Target: biotin carboxyl carrier protein of acetyl-CoA carboxylase, from Saccharopolyspora.

Target sequence: MSTVKAQQSGVFYRCPAPEADPYVREGGHVDPGQTIAVIEAVKTYNPVKSESGGTVTRFLLDDGVQVAPGQEVAEVAD

Starting binder, a 73-residue minibinder: SMSKKEAREAFENSRPDIIDFLRKKAEELGLEVKEGDNELVEFYFKLSDDDREELRKKFPGFRYIISVYIENQ

In silico complex, binder last:
Amino acid sequence: MSTVKAQQSGVFYRCPAPEADPYVREGGHVDPGQTIAVIEAVKTYNPVKSESGGTVTRFLLDDGVQVAPGQEVAEVAD
Amino acid sequence: SMSKKEAREAFENSRPDIIDFLRKKAEELGLEVKEGDNELVEFYFKLSDDDREELRKKFPGFRYIISVYIENQ
Repeated sequence: MSTVKAQQSGVFYRCPAPEADPYVREGGHVDPGQTIAVIEAVKTYNPVKSESGGTVTRFLLDDGVQVAPGQEVAEVAD
Repeated sequence: SMSKKEAREAFENSRPDIIDFLRKKAEELGLEVKEGDNELVEFYFKLSDDDREELRKKFPGFRYIISVYIENQ
């Protein structure tokens, strides 16, 4: 079990846009380096990537929540 | 997910209340807010983290024009 952490502060979203599907759903597979969320910072969206491959077992935060660097946002089971 | 039409409509339904919210915050800062989509987004980025969070919780449709703004930069 590993966790994905925010690389910077901002607002956490699982979707690239409000009309889009999430990058991955709980129970979905990810490859190493795959984007699973974005962080909205001032005038930018910044990808959040899983370093590990495996199954995203859960997201720890809801969309629209402020995050800080190092904050855990998802769990990945390899 | 919702369509772009549905996302725009959600924003438009809350536009008057969003403008009122932002103008109240602007008064506290001694600033003016223009009502164009881009100008609303630019003012949103001038707000504190707490004020931005409050707007997002009250008016989730606002995210639509943020995403359009960022895409067009």

No binding has been measured here; the structures and every effect on affinity are a model's predictions.

First mutant: S67A, on the binder's fourth helix. The edit trims a small polar side chain to a methyl group. What S67 touches is unknown, because the model can't place the starting design on the target with any certainty. After S67A, the binder is predicted to show a loss in affinity relative to the baseline, so S67 stays. The mutant has no trustworthy placement either, so no contact explains the result. One plain difference is that alanine's side chain can't hydrogen-bond, as serine's can.

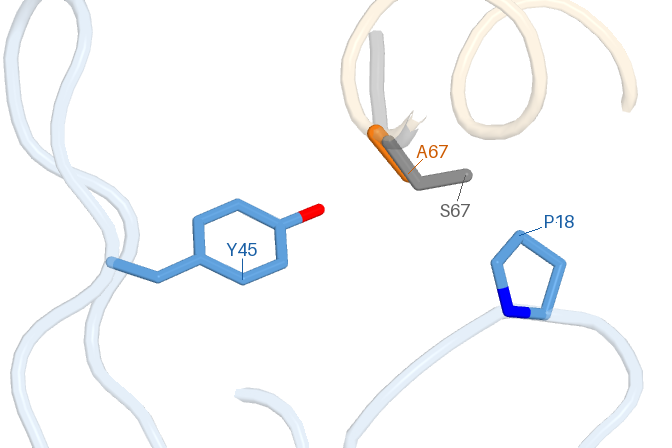
Close-up of S67A near target residues P18 and Y45, with the old side chain in gray, the new one in orange and the target's residues in blue. Throughout, dashed lines are the polar contacts of just the one model drawn; the text goes by what most predictions agree on, which may be fewer bonds.

Next mutant: I70L, one helical turn further along the same helix. Isoleucine and leucine are the same size and equally greasy; only the branching differs. Again, the baseline gives no dependable contacts for the old residue. Binding-wise, the I70L variant is predicted to be impaired, and I70 is kept. The model still finds no reliable pose, so the cause stays open.

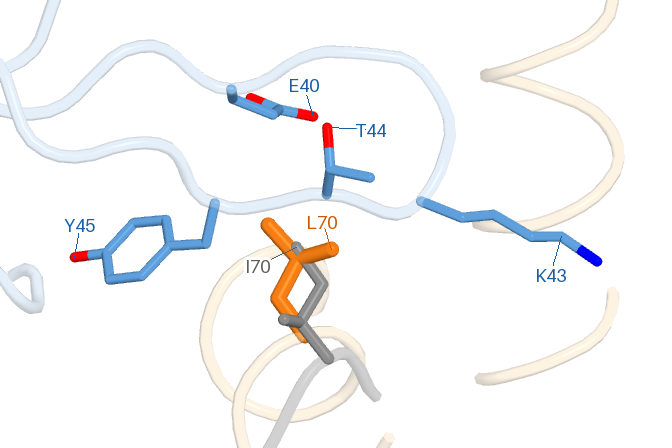
Close-up of I70L with target residues E40, K43, T44 and Y45.

The next mutant joins those two edits, S67A and I70L, on the unchanged baseline. Neither old residue has a known partner on the target. The double mutant: a drop, predicted to bind the target worse. Neither edit is carried forward. The pairing doesn't rescue what each edit loses alone, and without a dependable pose there is nothing structural to add.

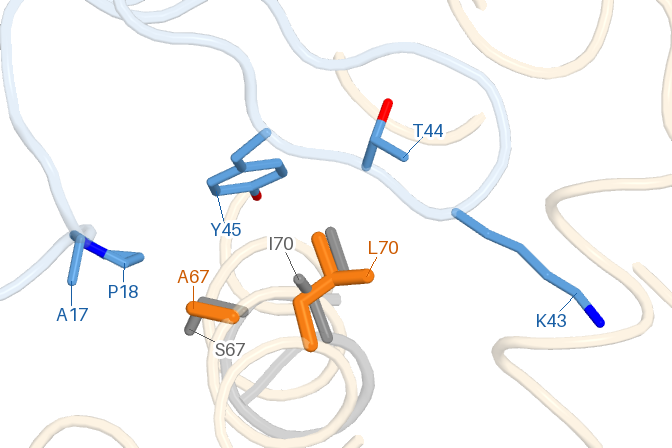
Close-up of S67A and I70L with target residues A17, P18, K43, T44 and Y45.

Next mutant: E42D and F45Y, both on the binder's second helix. The first edit shortens an acidic side chain; the second adds a hydroxyl to an aromatic ring. The old contacts are unknown. Bottom line on E42D with F45Y: much improved binding, as predicted, and both edits enter the baseline. The complex now has a confident placement. The binder's D42 forms a salt bridge with the target's K43, and the binder's Y45 hydrogen-bonds to the target's E40 while lying against E40, V42 and K43. Opposite charges plausibly help at K43, and the new hydroxyl allows a hydrogen bond that phenylalanine can't make. The edits arrive together, so their shares can't be separated.

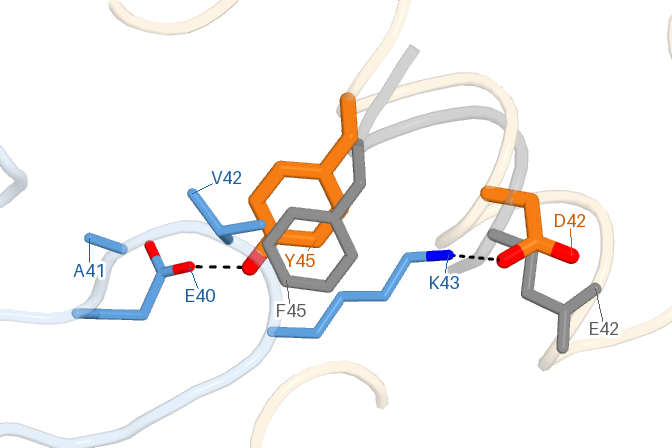
Close-up of E42D and F45Y with target residues E40, A41, V42 and K43.

With a pose in hand, S67A and I70L return as a pair. In the new baseline, the binder's S67 hydrogen-bonds to the target's Y45 (a different residue from the binder's own Y45) and rests on it, while I70 covers K43, T44 and Y45. The S67A, I70L variant is predicted to bind the target far worse, and the baseline stands. L70 keeps all three of I70's neighbors, but A67 touches only A17. At the binder's N-terminus, S1 leaves A20 and D21, and M2 loses a backbone-to-backbone hydrogen bond with E19. The lost serine hydrogen bond may contribute, though the pair doesn't isolate it.

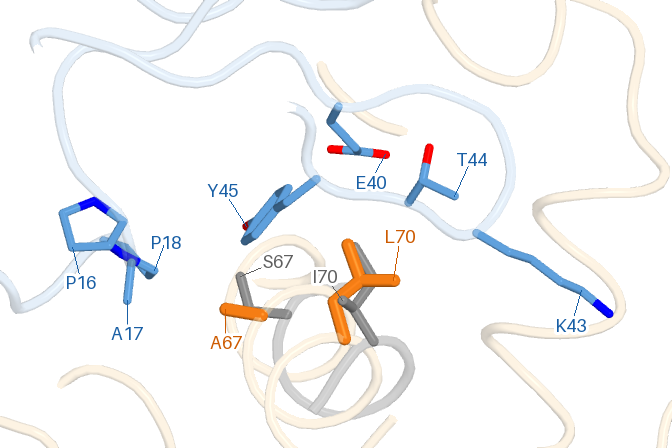
Close-up of S67A and I70L with target residues P16, A17, P18, E40, K43, T44 and Y45.

Next mutant: Y45L on helix 2 and I66V on helix 4. Before the edits, the binder's Y45 hydrogen-bonds to the target's E40 and lies on E40, V42 and K43; I66 also sits against E40. After Y45L and I66V, the binder is predicted to show a severe loss in affinity relative to the baseline. Neither edit is kept. The reliable pose disappears, so there are no new contacts to read. Leucine is greasy but has no hydroxyl for E40, which probably matters, although I66V changes at the same time.

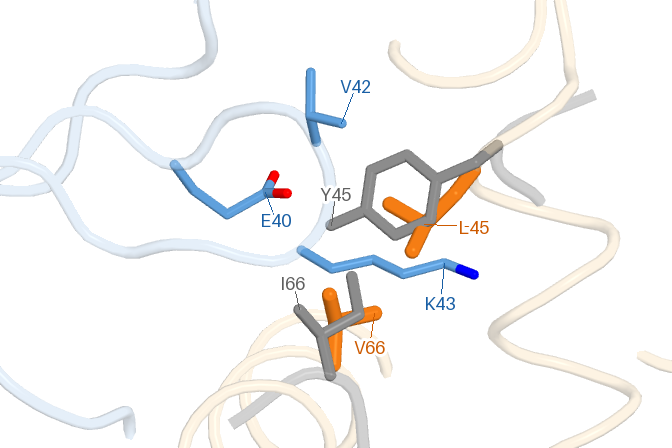
Close-up of Y45L and I66V, laid onto the earlier design's pose, with target residues E40, V42 and K43.

Next mutant: I70L again, now with E71L beside it on helix 4. I70 covers the target's K43, T44 and Y45; E71 has no steady partner there. Binding-wise, the I70L, E71L variant is predicted to be improved, and both edits join the baseline. L70 now reaches E40 as well as K43, T44 and Y45, L71 lies against the target's Y45, and S67 rests on A17. The N-terminal contacts to E19, A20 and D21 go, just as they do in the S67A, I70L pair, so their absence alone can't account for that pair's failure. Swapping an idle charge for a greasy side chain beside an aromatic ring is a likely benefit, but the gain belongs to the pair.

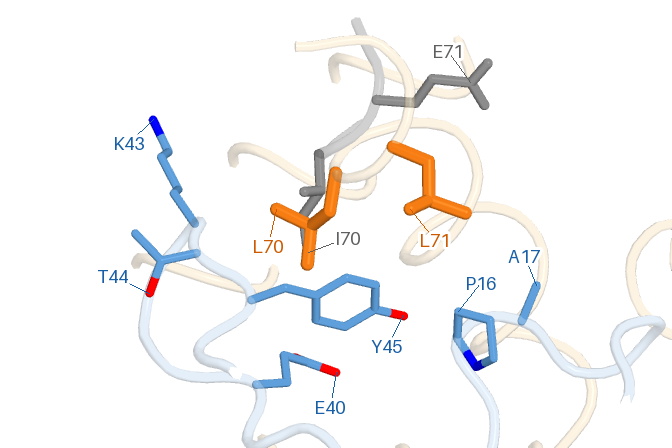
Close-up of I70L and E71L with target residues P16, A17, E40, K43, T44 and Y45.

Next mutant: Y45V, a single edit on helix 2. The binder's Y45 hydrogen-bonds to the target's E40 and lies over V42 and K43. The Y45V mutant: a drop, predicted to bind the target far worse. The tyrosine stays. No dependable pose remains. Valine is much smaller and has neither ring nor hydroxyl, so it probably can't fill this place. Here the edit stands alone, so the predicted loss is its own.

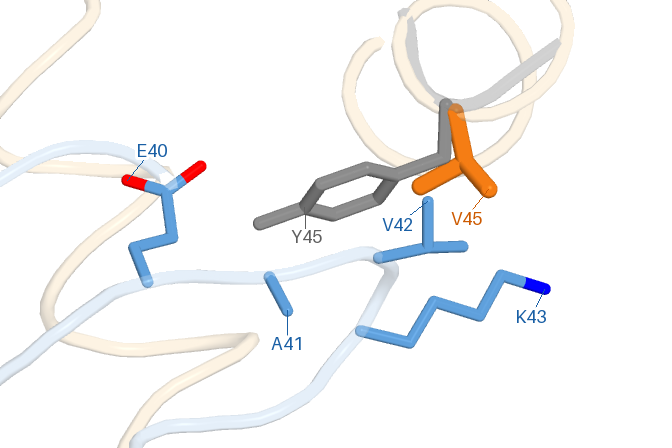
Close-up of Y45V, laid onto the earlier design's pose, with target residues E40, A41, V42 and K43.

Next mutant: M2V in the N-terminal loop and Y45D on helix 2. M2 makes only light contact with the target's P18 and E19, while the binder's Y45 holds E40, V42 and K43 as before. Bottom line on M2V with Y45D: far poorer binding, by prediction, and the baseline is unchanged. The pose is lost. Aspartate removes the ring and puts a negative charge near the target's own acidic E40, a plausible source of trouble, though M2V can't be cleared.

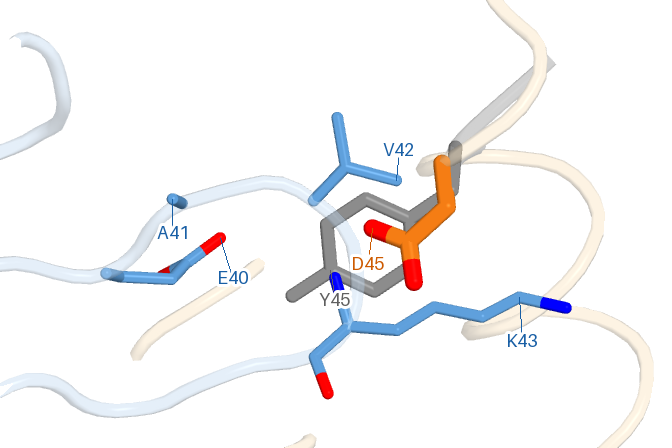
Close-up of Y45D, laid onto the earlier design's pose, with target residues E40, A41, V42 and K43.

Next mutant: A7L on helix 1 and L70G on helix 4. A7 only grazes the target's P18 and E19; L70 covers E40, K43, T44 and Y45. The A7L, L70G variant is predicted to bind the target far worse, so both old residues remain. No trustworthy pose survives. Glycine has no side chain to cover those four residues and tends to loosen a helix, which likely hurts. The added bulk at position 7 may hurt too.

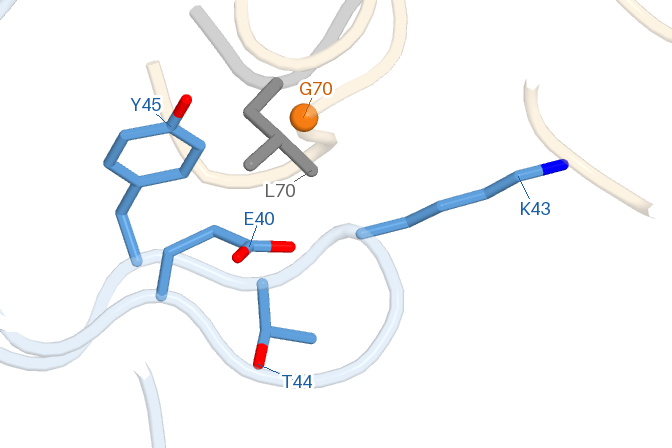
Close-up of L70G with target residues E40, K43, T44 and Y45.

Next mutant: M2L in the N-terminal loop and S67H on helix 4. M2 lightly touches P18 and E19, and S67 rests on A17. After M2L and S67H, the binder is predicted to show a large loss in affinity relative to the baseline, and neither edit is kept. This time the pose holds. H67 gains neighbors, resting on A17, P18 and the target's Y45 and hydrogen-bonding to that tyrosine; L2 sits on E19, and S1 on A20. But D42 loses its salt bridge with K43, R63 its hydrogen bond to the target's Y45, and Y64 its contact with P18. The larger histidine may displace better partners, so new contacts don't guarantee a gain.

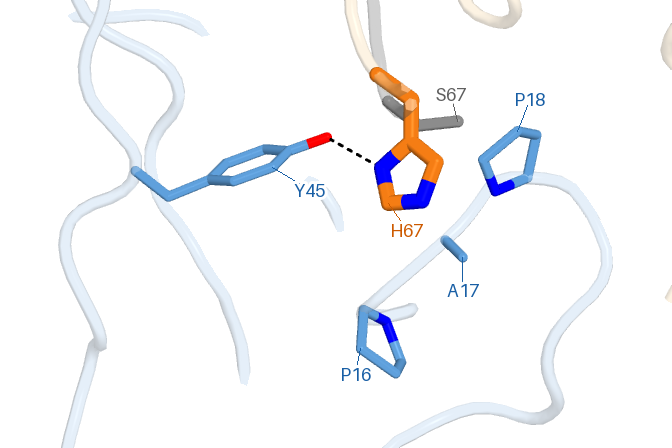
Close-up of S67H with target residues P16, A17, P18 and Y45.

Next mutant: V68A on helix 4. V68 has no steady contact with the target. Binding-wise, the V68A variant is predicted to be improved, and A68 enters the baseline. A68 doesn't touch the target either, so the contacts don't explain the gain. Alanine suits helices better than valine, which may help the binder hold its shape, but that is only a guess.

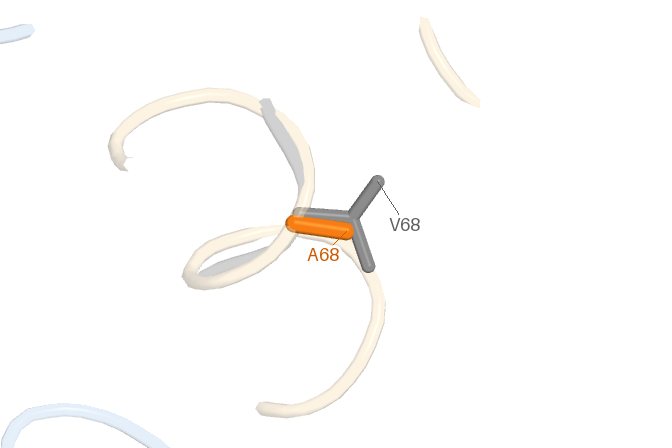
Close-up of V68A, with no target residue close enough to be drawn.

Next mutant: R63Y on helix 4. R63 is a busy residue: it lies on the target's Y13, A17 and P18, its side chain hydrogen-bonds to the backbone of C15 and P16, and it also hydrogen-bonds to the target's Y45. The R63Y mutant: a drop, predicted to bind the target far worse. R63 stays. The model no longer places the complex reliably. Tyrosine is large enough to lie on a surface, but it lacks arginine's charge and its capacity for several hydrogen bonds at once, the likely reason for the loss.

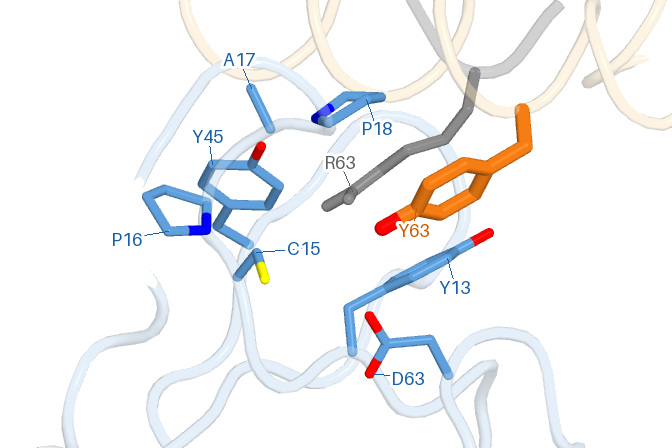
Close-up of R63Y with target residues Y13, C15, P16, A17, P18, Y45 and D63.

Next mutant: R56I on helix 3. R56 rests on the target's V11. Bottom line on R56I: far poorer binding, by prediction, and the arginine remains. The pose is lost. Isoleucine should tolerate a greasy neighbor like valine, so this one contact doesn't explain so large a fall.

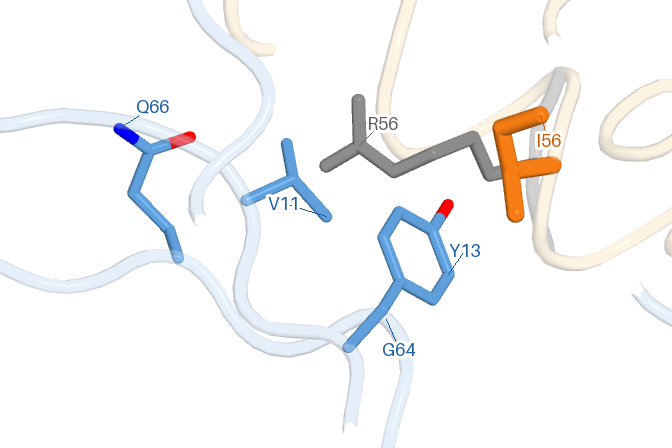
Close-up of R56I, laid onto the earlier design's pose, with target residues V11, Y13, G64 and Q66.

Next mutant: R63I and L70Y, both on helix 4. R63 has the same web of contacts around C15 to P18, Y13 and the target's Y45; L70 covers E40, K43, T44 and Y45. The R63I, L70Y variant is predicted to bind the target far worse, and the baseline stands. No dependable pose is left. Isoleucine can't replace arginine's hydrogen bonds, a probable factor, while the effect of the bulkier tyrosine at 70 can't be separated out.

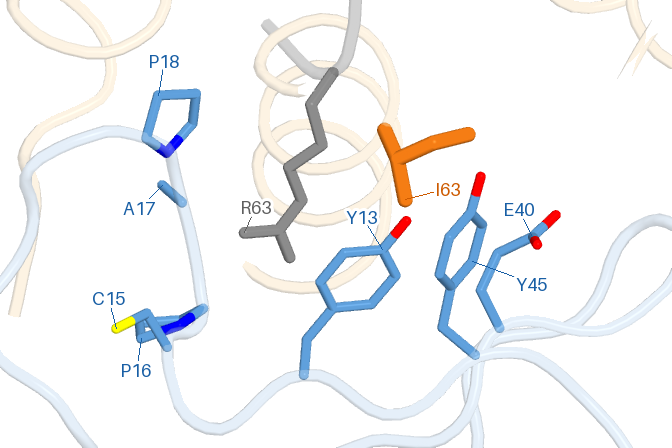
Close-up of R63I with target residues Y13, C15, P16, A17, P18, E40 and Y45.

Next mutant: K4R on helix 1 and R56K on helix 3, both swaps that keep the positive charge. K4 lies against the target's E19, and R56 against V11. After K4R and R56K, the binder is predicted to show a steep loss in affinity relative to the baseline; neither is carried forward. R4 still sits on E19, and K56 even gains a hydrogen bond to Y13 and a salt bridge with E40. Meanwhile the binder's Y45 no longer lies on E40, and R63 loses its hydrogen bond to the backbone of P16. Perhaps K56 competes for E40, but the contacts don't settle it.

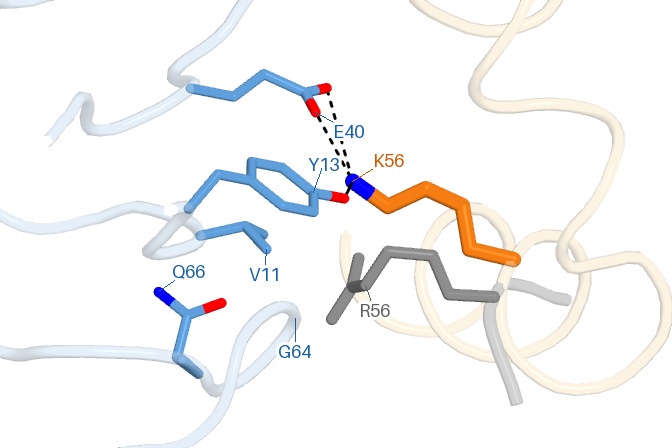
Close-up of R56K with target residues V11, Y13, E40, G64 and Q66.

Next mutant: R63N and S67E on helix 4. R63 holds its usual partners, and S67 rests on A17. Binding-wise, the R63N, S67E variant is predicted to be badly impaired, and both old residues stay. The reliable pose vanishes. Asparagine is polar but shorter and uncharged, so it probably can't cover what arginine does; glutamate's added charge may also be unwelcome beside A17.

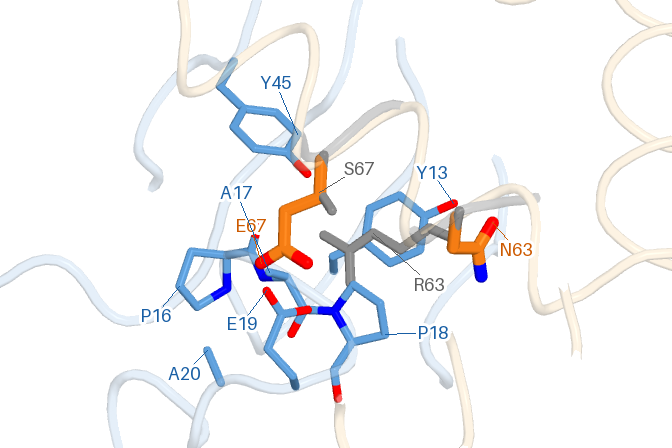
Close-up of R63N and S67E, laid onto the earlier design's pose, with target residues Y13, P16, A17, P18, E19, A20 and Y45.

Next mutant: R63K alone, the gentlest swap by charge. R63 begins with the same packing and hydrogen bonds. The R63K mutant: a drop, predicted to bind the target far worse. R63 is kept. K63 still lies on Y13 and P18, but the contact with A17 and the hydrogen bonds to C15, P16 and the target's Y45 are gone. S1 gains A20, and Y64 leaves P18. Positive charge alone seems insufficient; arginine's richer hydrogen bonding is the likely difference.

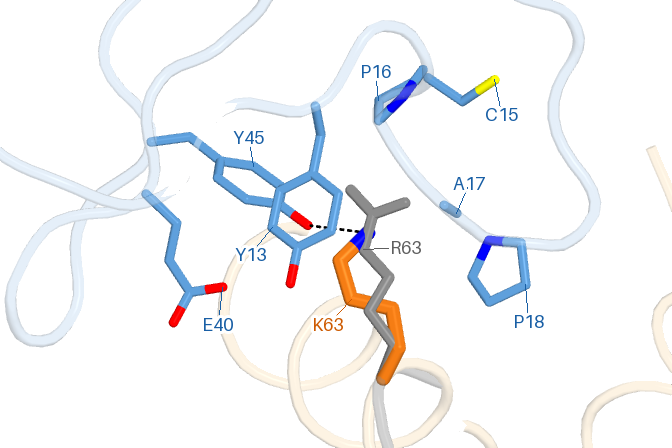
Close-up of R63K with target residues Y13, C15, P16, A17, P18, E40 and Y45.

Next mutant: Y45K on helix 2 and L71F on helix 4. The binder's Y45 hydrogen-bonds to E40 and lies on E40, V42 and K43; L71 rests on the target's Y45. Bottom line on Y45K with L71F: far poorer binding, by prediction, and the baseline is retained. No trustworthy pose remains. Lysine could suit E40's charge, but it lacks the ring and brings a second positive charge near K43. L71F may share the blame.

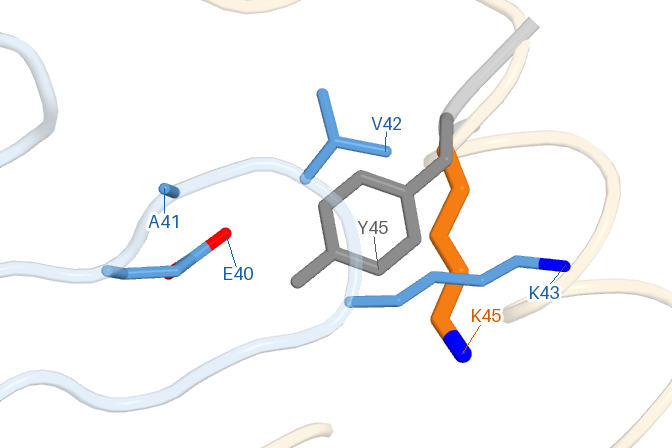
Close-up of Y45K, laid onto the earlier design's pose, with target residues E40, A41, V42 and K43.

The best design overall is therefore the baseline carrying E42D, F45Y, I70L, E71L and V68A, predicted to bind far better than the starting design.

Final binder: SMSKKEAREAFENSRPDIIDFLRKKAEELGLEVKEGDNELVDFYYKLSDDDREELRKKFPGFRYIISAYLLNQ

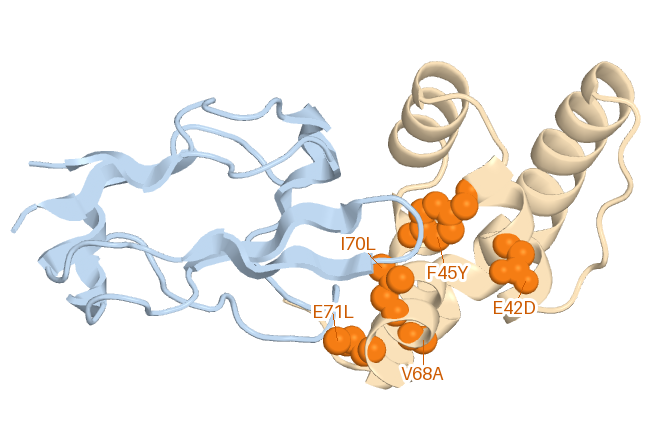
The whole final complex, with the target in pale blue, the binder in pale orange and the side chains that differ from the start as orange spheres.

What does this target want from a binder? The predictions favor arginine at 63, reaching into the loop from C15 to P18 and across to the target's Y45. Tyrosine and lysine each fail there alone, and isoleucine and asparagine fail in pairs. They favor tyrosine at 45, which offers a ring and a hydroxyl to E40, V42 and K43; valine fails alone, and leucine, aspartate and lysine fail alongside other edits. An acid at 42 suits K43, though its gain arrives together with Y45.

Leucines at 70 and 71 give greasy cover over K43, T44 and the target's Y45. That benefit is shown only for the pair, since I70L alone on the starting design is predicted to hurt. A small serine at 67 is the safer choice by A17: alanine is predicted to be worse even alone, while histidine and glutamate fail in company. Arginine at 56 also looks worth keeping, for reasons its contact with V11 doesn't reveal. A68 helps without touching the target.

Avoid trading R63 for a residue that matches only its charge or only its bulk, stripping the ring from position 45, or counting new contacts as progress when D42 or R63 loses its partners.